# Substitutions in a minibinder for an alpha-tectorin-like protein

The surface this binder covers, on an alpha-tectorin-like protein from Osteoglossocephalai, consists of an exposed strand edge, an adjoining hydrophobic patch and several loops, one rich in arginine. The binder has 65 residues. Its third strand pairs with the target's edge, while its second runs beside a target loop across the patch.

Target sequence: MIPYHDAHFTCPYEGDVEVQVNQQMYVAVEVEGVDRSQIATVLDNCWATPVNDIDYQIRWNLIIRECPNPEDGTVEVLQNGIDTTSRFSFRVFTFTRPSDQIFLHCQMHLCLVQNGRCAQSCNPGHRRRRRRSLAFYHSAAITMGLKKS

Starting binder sequence: SNYMVKLYLKDSSGDYNEIINLPGASLEIVPLGDGPETYDFRLKTYYKDDNGDYILIRTEDIYVQ

Modelled complex:
């Protein structure tokens, strides 16, 4: 999981990820050890917690079933299911005390790319014929910590 | 984990090519959507011994229809 300063994903954070509340955060999820010509990443679910525990009771959903959480208008899925890098953005927020940190968690799967698509459209009212795809499920969630300044 | 998996896909020439190499002991293959396409996979599972060398412990051929 790679944090970026900008919407074009050109300026990654160096060292600790220090962020301010209401700052727009840009996140890339990339996989290694796969054939980049045939495998794409698909973000299934992403959420935030105030402690480093993927099962923590207090959480905020960012991505639900490959798409932005409709209860958070700041979330955008920028790229998903096309290549080995998935990208999303959201506005940094605050949990109720006592945490100075936010932990981002994502569940993802790999997909065999045929005809250029592995993820469903998130646009309501647009129908697409679902093409056959193969999903490969491997591991539990991945996690990245953010420090609020 | 002391395990590693490699997944191979058979190409049109009949050759198996590695498409996935990940740590861990399992990889689940799930078909989604409809279509006539079929796939021949080969899954190899390795265990890291006390010397840090990976030993092949299982080969499984998987046909998806």
């Amino acid at each position: 999981m790679i944090p970026y300063h900008d919407a074009h994903f050109t300026c990654p954070y160096e060292g600790d990820v220090e962020v301010q509340v209401n700052q727009q955060m840009y996140v890339a999820v990339e996989v290694e050890g796969v054939d980049r010509s045939q495998i794409a990443t698909v973000l299934d679910n992403c959420w935030a917690t105030p402690v480093n525990d993927i099962d923590y009771q207090i959480r905020w959903n960012l991505i639900i079933r490959e798409c932005p959480n409709p209860e958070d208008g700041t979330v955008e899925v920028l790229q998903n299911g096309i290549d080995t890098t998935s990208r999303f953005s959201f506005r940094v927020f605050t949990f109720t005390r006592p945490s100075d940190q936010i932990f981002l968690h994502c569940q993802m799967h790999l997909c065999l790319v045929q005809n250029g698509r592995c993820a469903q459209s998130c646009n309501p009212g647009h129908r697409r014929r679902r093409r056959r795809s193969l999903a490969f499920y491997h591991s539990a969630a991945i996690t990245m910590g953010l420090k609020k300044s | 984990s002391n395990y590693m998996v490699k997944l191979y896909l058979k190409d049109s020439s009949g050759d198996y090519n590695e498409i996935i190499n990940l740590p861990g002991a399992s990889l689940e293959i799930v078909p989604l959507g409809d279509g006539p396409e079929t796939y021949d996979f080969r899954l190899k599972t390795y265990y890291k011994d006390d010397n840090g060398d990976y030993i092949l412990i299982r080969t499984e051929d998987i046909y998806v229809q």

All structures and effects on binding here are a model's predictions, not measurements. Each round makes its substitutions in the running best, and residues belong to the binder unless marked as the target's.

## The loops and the paired strands

What is your verdict on V5I + D11N + D34E + Y63H: a help, a hindrance, or neither for predicted binding? A help, by prediction, and this variant becomes the running best. The contacts do not explain why. In its loop, E34 makes the same backbone hydrogen bond to target R132 as D34 did. On strand 1, I5 grazes target H138 as valine did, and positions 11 and 63 have no lasting contact before or after.

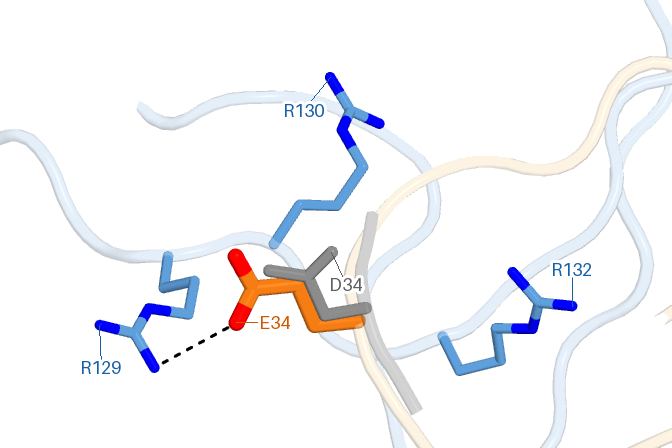
D34E is shown with the old side chain in gray, the new one in orange, and target R129, R130 and R132 in blue. The close-ups each come from a single predicted structure, whose polar contacts are dashed; the description keeps to bonds found in a majority of the models.

Would you estimate that E34D improves, impairs, or maintains binding? It likely maintains it, and the running best keeps E34. Both acids bond to target R132 through the backbone, which may be why shortening the side chain by one carbon matters little.

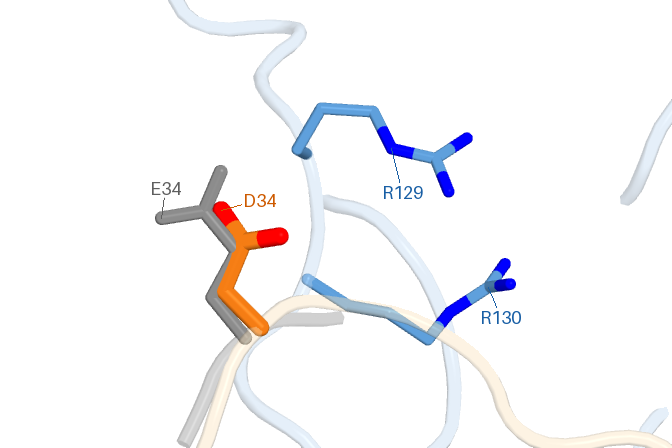
E34D is shown beside target R129 and R130.

Does L22M + G24D + L27M + Y39K bring about stronger predicted binding than that of the running best? No, predicted binding weakens greatly, and the binder can no longer be placed reliably. In the running best, L22 rests against target H138, G24 skims it, L27 touches target F136 and H138, and Y39 covers target L112 and L134. New charges near this largely hydrophobic surface could be costly, as could more flexible side chains, but the round cannot separate these effects.

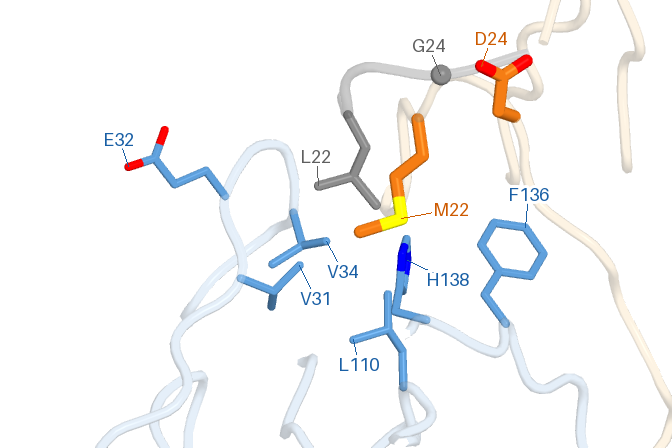
L22M and G24D are shown with target V31, E32, V34, L110, F136 and H138.

Relative to the running best, is the E28T + I57K variant predicted to be a tighter or a looser binder? Tighter in the model, so both substitutions carry forward. Position 28 on strand 3 keeps its backbone hydrogen bond to target Y137, while position 57 on strand 5 has no regular target contact with either side chain. Threonine favors extended strands and may steady the pairing, although neither substitution can be credited alone.

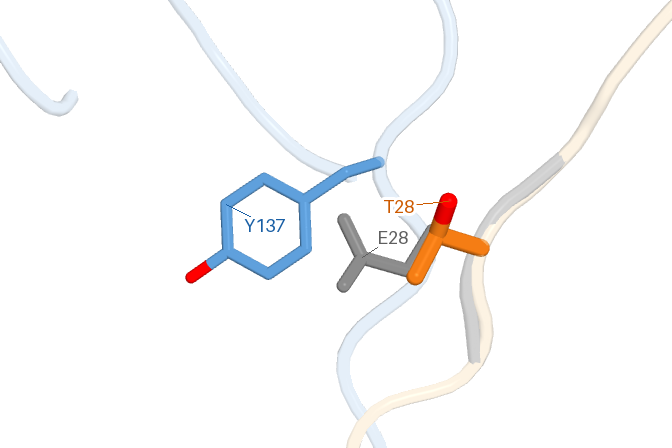
E28T is shown next to target Y137.

Should L32E go forward into affinity maturation? It is optional; predicted binding seems unaffected, and L32 stays. The leucine on strand 3 lies against target A135. Glutamate gives up that contact, forms a salt bridge with target R130 and preserves the backbone bond to target S133. Elsewhere, Y39 stops leaning on target Q114. The new charge pair plausibly offsets the lost packing.

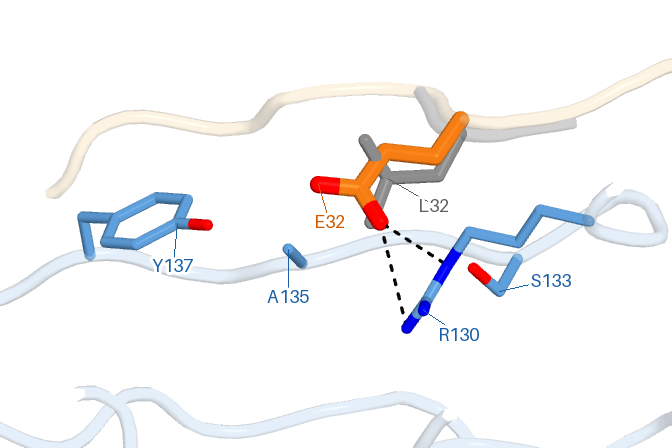
L32E is shown among target R130, S133, A135 and Y137.

## The hydrophobic patch and its borders

Would you call I5T + L22K a help, a hindrance, or neither for predicted binding? A severe hindrance, the model suggests. I5 had brushed target H138 and L22, on strand 2, had rested against it, but neither replacement holds a contact. P23 and L27 also lose target H138, and T28 loses its backbone bond to target Y137. New contacts from I29 and P31 to target L134 do not compensate. Putting polar side chains at two hydrophobic positions appears to loosen this end of the interface.

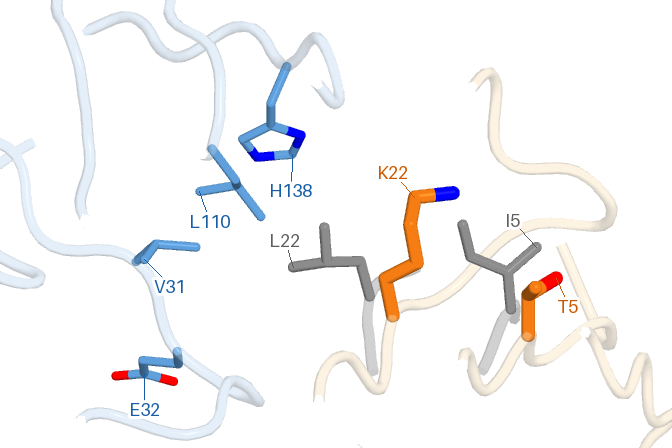
L22K and I5T are shown with target V31, E32, L110 and H138.

Is E37Y likely to improve, impair, or maintain binding? It likely maintains it, so E37 remains. The glutamate's backbone bonds to target R132, whereas tyrosine lies against that arginine and bonds to the backbone of target S133. P36 gains a bond to target R132 as E34 loses one, and P31 meets target L134. The loop seems to exchange one set of contacts for a comparable set.

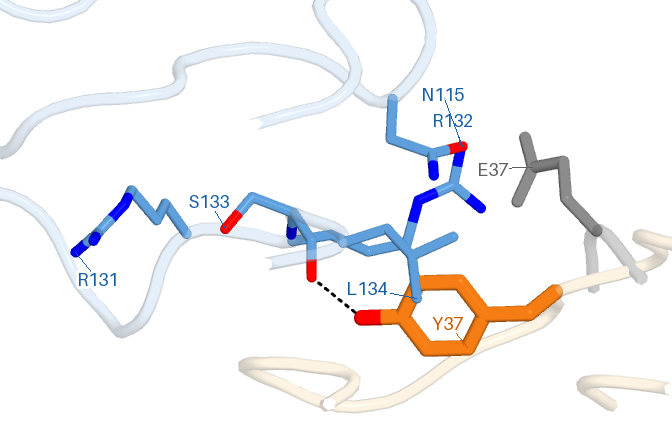
E37Y is shown with target N115, R131, R132, S133 and L134.

Does I19H + N21Q give stronger modelled binding than the running best? No, modelled binding weakens sharply. I19 and N21 fasten strand 2 through backbone hydrogen bonds to target D35 and G33, respectively. H19 keeps no stable contact, and Q21 only skims target G33 and V34. I20 also leaves target L110, while P23 and Y39 lose hydrogen bonds. Either new side chain, or both, may shift the strand, so even a backbone contact can depend on sequence.

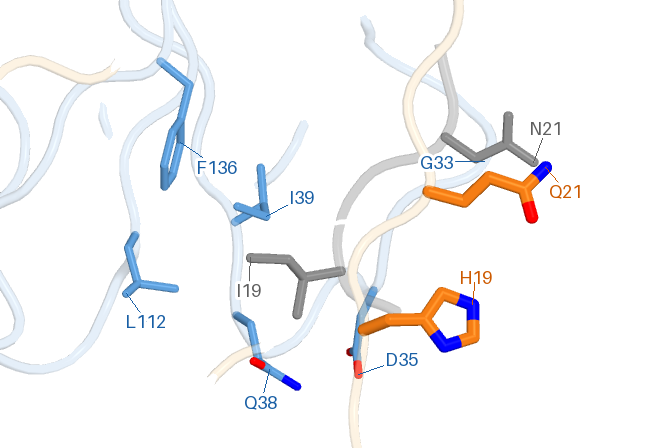
I19H and N21Q are shown with target G33, D35, Q38, I39, L112 and F136.

Compared with the running best, should we expect I20S to bind more tightly or more loosely? Far more loosely, by prediction. I20 reaches from strand 2 into the hydrophobic cluster of target I39, L110 and F136. Serine touches target V34 instead, L22 also picks up that residue, and P23 loses its bond to target H138. This single substitution shows how much the position matters, probably because a small polar side chain cannot fill the greasy space isoleucine occupies.

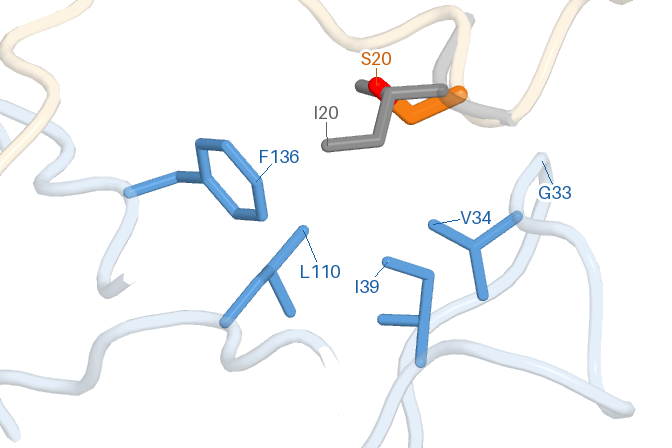
I20S is shown among target G33, V34, I39, L110 and F136.

Does I5V deserve a place in affinity maturation? It is optional; computed binding seems unchanged, and I5 is retained. Valine gives up only a glancing contact with target H138, which apparently contributes little. It is still hydrophobic, so this does not tell us whether the earlier threonine is harmless.

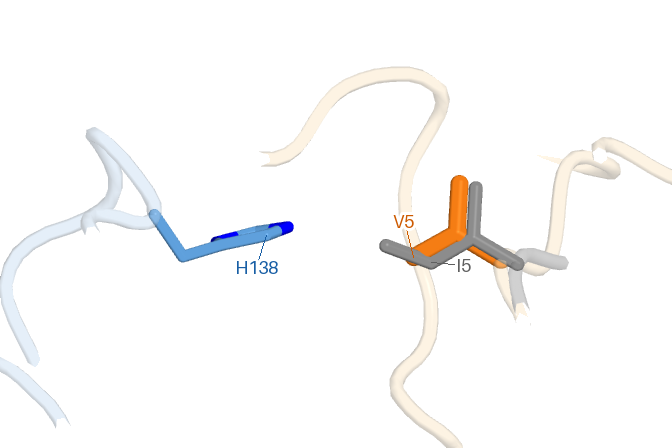
I5V is shown near target H138.

## Around the arginine-rich loop

How would you judge E34N: a help, a hindrance, or neither for predicted binding? Neither, really, in the model, and the running best stands. E34 now makes backbone bonds to target R130 and R132, while asparagine only brushes that stretch. Elsewhere, I19 gains contact with target I39. These particular loop bonds, and the negative charge at position 34, seem dispensable.

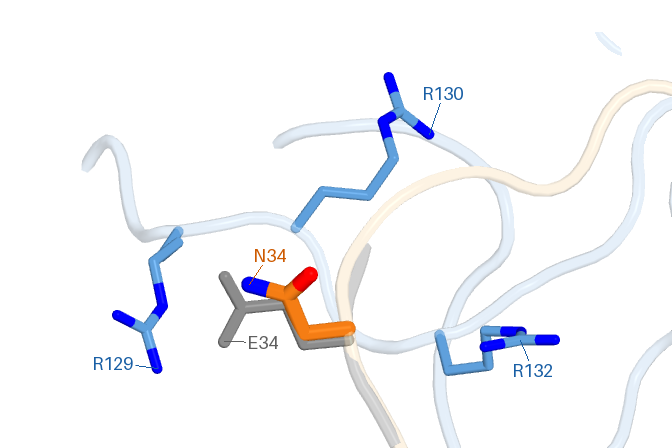
E34N is shown beside target R129, R130 and R132.

Do you expect N21R + L27V + E34D + E37K to improve, impair, or maintain binding? It likely impairs it. R21 preserves the backbone bond to target G33, but the shorter V27 keeps only target F136 and loses target H138. D34 drops its backbone bonds to the arginine loop, while K37 retains the bond to target R132 and adds one to target Q114. Reduced packing and extra positive charge near the arginines are both plausible causes, though neither is isolated.

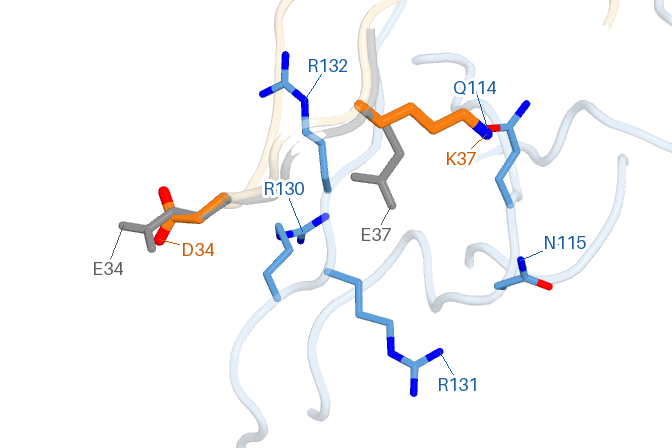
E34D and E37K are shown with target Q114, N115, R130, R131 and R132.

Does N11D + T28E + E34D + K57I produce stronger computed binding than the running best? No, computed binding weakens. All four substitutions restore starting residues. Position 28 still bonds to target Y137, positions 11 and 57 remain without lasting contacts, and D34 keeps the backbone bond to target R132 but loses that to target R130. Since E34D alone was neutral earlier, the result fits a benefit from T28 and K57 as a pair, though N11 could also contribute.

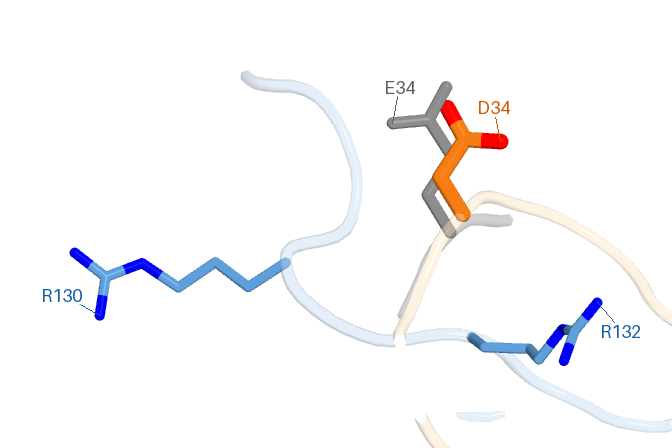
E34D is shown alongside target R130 and R132.

## Along strands 2, 3 and 4

Relative to the running best, is E18Y a tighter or a looser binder in the model? It is predicted to be much looser, with no dependable placement on the target. E18, on strand 2, only grazes target D35, so its contacts do not explain a loss this large. The bulky ring might disturb the strand or its approach to the target.

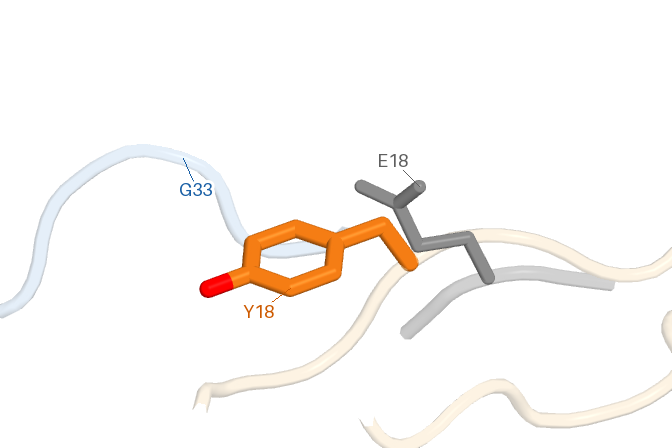
E18Y is shown near target G33.

Should P23F + Y39Q advance in affinity maturation? No; the pair seems to undermine predicted binding. F23 lacks proline's backbone bond to target H138, and L22 loses that histidine too. On strand 4, Q39 hydrogen-bonds to target Q114 and R132 and still touches target L134, but it no longer covers target L112 as tyrosine did. The added polar contact apparently cannot make up for the losses, which may stem from either site.

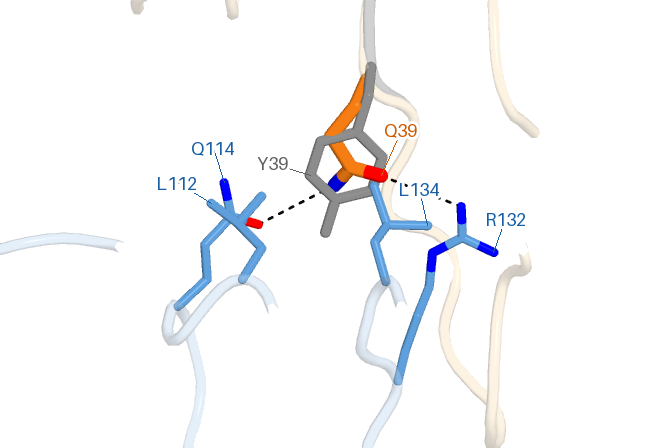
Y39Q is shown with target L112, Q114, R132 and L134.

What is your verdict on I29P + K57I for modelled binding: a help, a hindrance, or neither? A major hindrance is predicted. P29 keeps isoleucine's contact with target F136 and adds target L134, while Y39 loses its hold on target Q114. Position 57 still has no steady contact. Proline lacks a backbone NH and fits poorly within a strand, so distortion of strand 3 is a reasonable inference. K57I also appeared in a milder loss earlier and may share the blame.

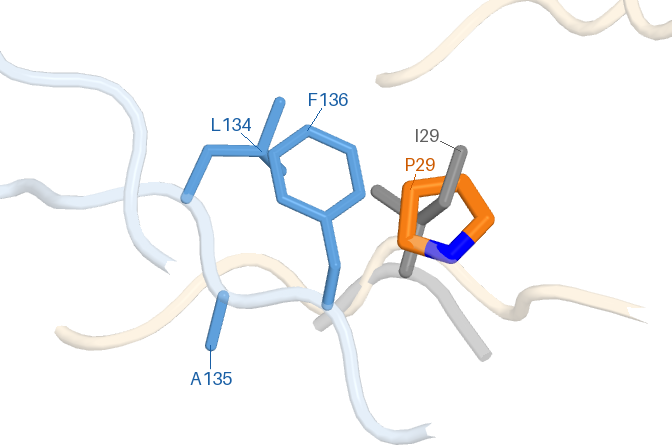
I29P is shown against target L134, A135 and F136.

By your estimate, does N21T improve, impair, or maintain binding? It likely maintains it, and N21 stays. Threonine preserves the backbone bond to target G33, while P23 gains packing with target H138 and Y39 loses packing with target Q114. Position 21 appears able to accept a different side chain that leaves its backbone in place.

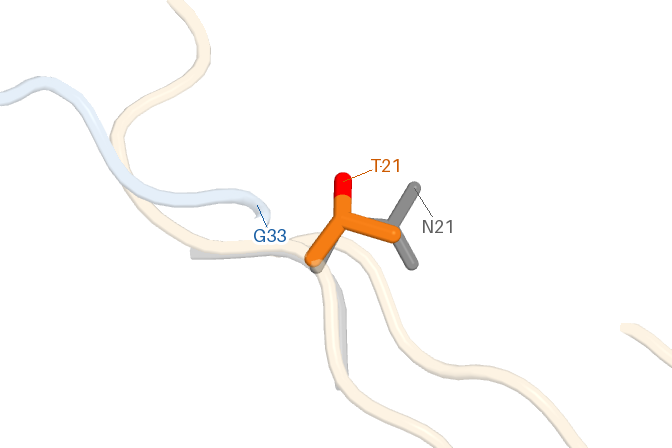
N21T is shown beside target G33.

Does L32F bring about stronger predicted binding than that of the running best? Yes, stronger binding is predicted, and this variant becomes the running best. Phenylalanine retains leucine's backbone bond to target S133 and its contact with target A135, and also lies against target C111, R130, S133 and L134. I29 gains target L134, and Y39 trades packing with target Q114 for a bond to the backbone of target R132. The broad ring probably covers surface that neither leucine nor glutamate fills.

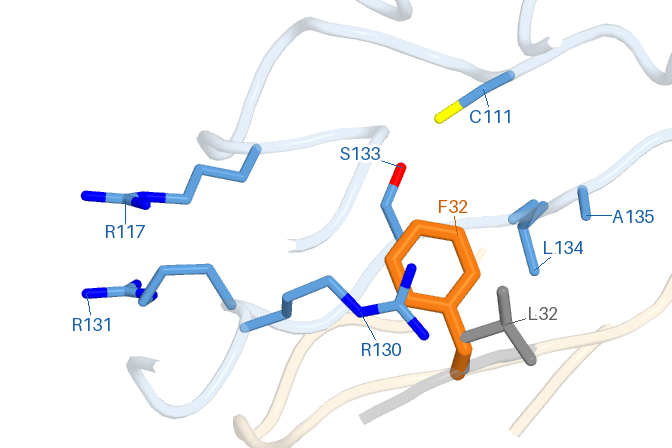
L32F is shown with target C111, R117, R130, R131, S133, L134 and A135.

## The whole interface

The best design overall carries V5I + D11N + E28T + L32F + D34E + I57K + Y63H. It is predicted to bind far better than the starting design, and its interface is modelled with confidence.

Final binder sequence: SNYMIKLYLKNSSGDYNEIINLPGASLTIVPFGEGPETYDFRLKTYYKDDNGDYILKRTEDIHVQ

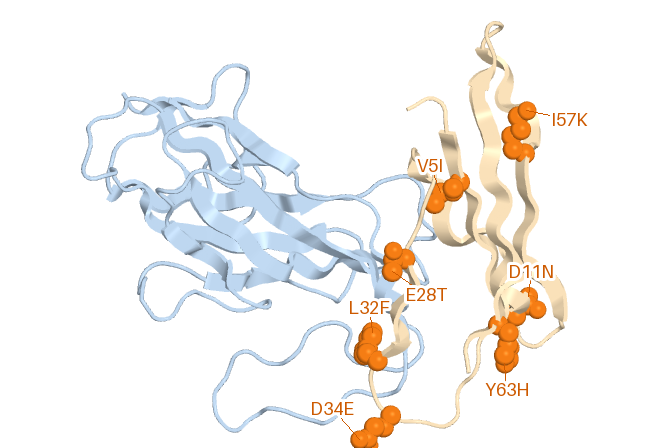
The final complex is shown with the target in pale blue, the binder in pale orange, and side chains that differ from the start as orange spheres.

The predictions favor a binder held by backbone hydrogen bonds on both sides of the hydrophobic patch. Binder positions 28, 30 and 32 pair with target Y137, A135 and S133, while positions 19 and 21 hold target D35 and G33. These stretches appear to need residues that preserve strand shape. Threonine at 28 is favored together with lysine at 57, although their separate effects are unknown.

Between these edges, the predictions favor substantial hydrophobic side chains. The clearest cases are isoleucine at 20, against target I39, L110 and F136, and phenylalanine at 32, across target C111 and the paired strand. Combined substitutions give less direct support for keeping L22 and L27 near target H138, I29 against target F136, and Y39 over target L112 and L134. The binder loop facing the target's arginines is more tolerant, accepting aspartate or asparagine at 34, or tyrosine at 37, without predicted gain.

The predictions argue directly against serine at 20 and tyrosine at 18. They also disfavor combinations that put lysine at 22 or 39, place proline within strand 3, or pull strand 2 away from its backbone partners on the target.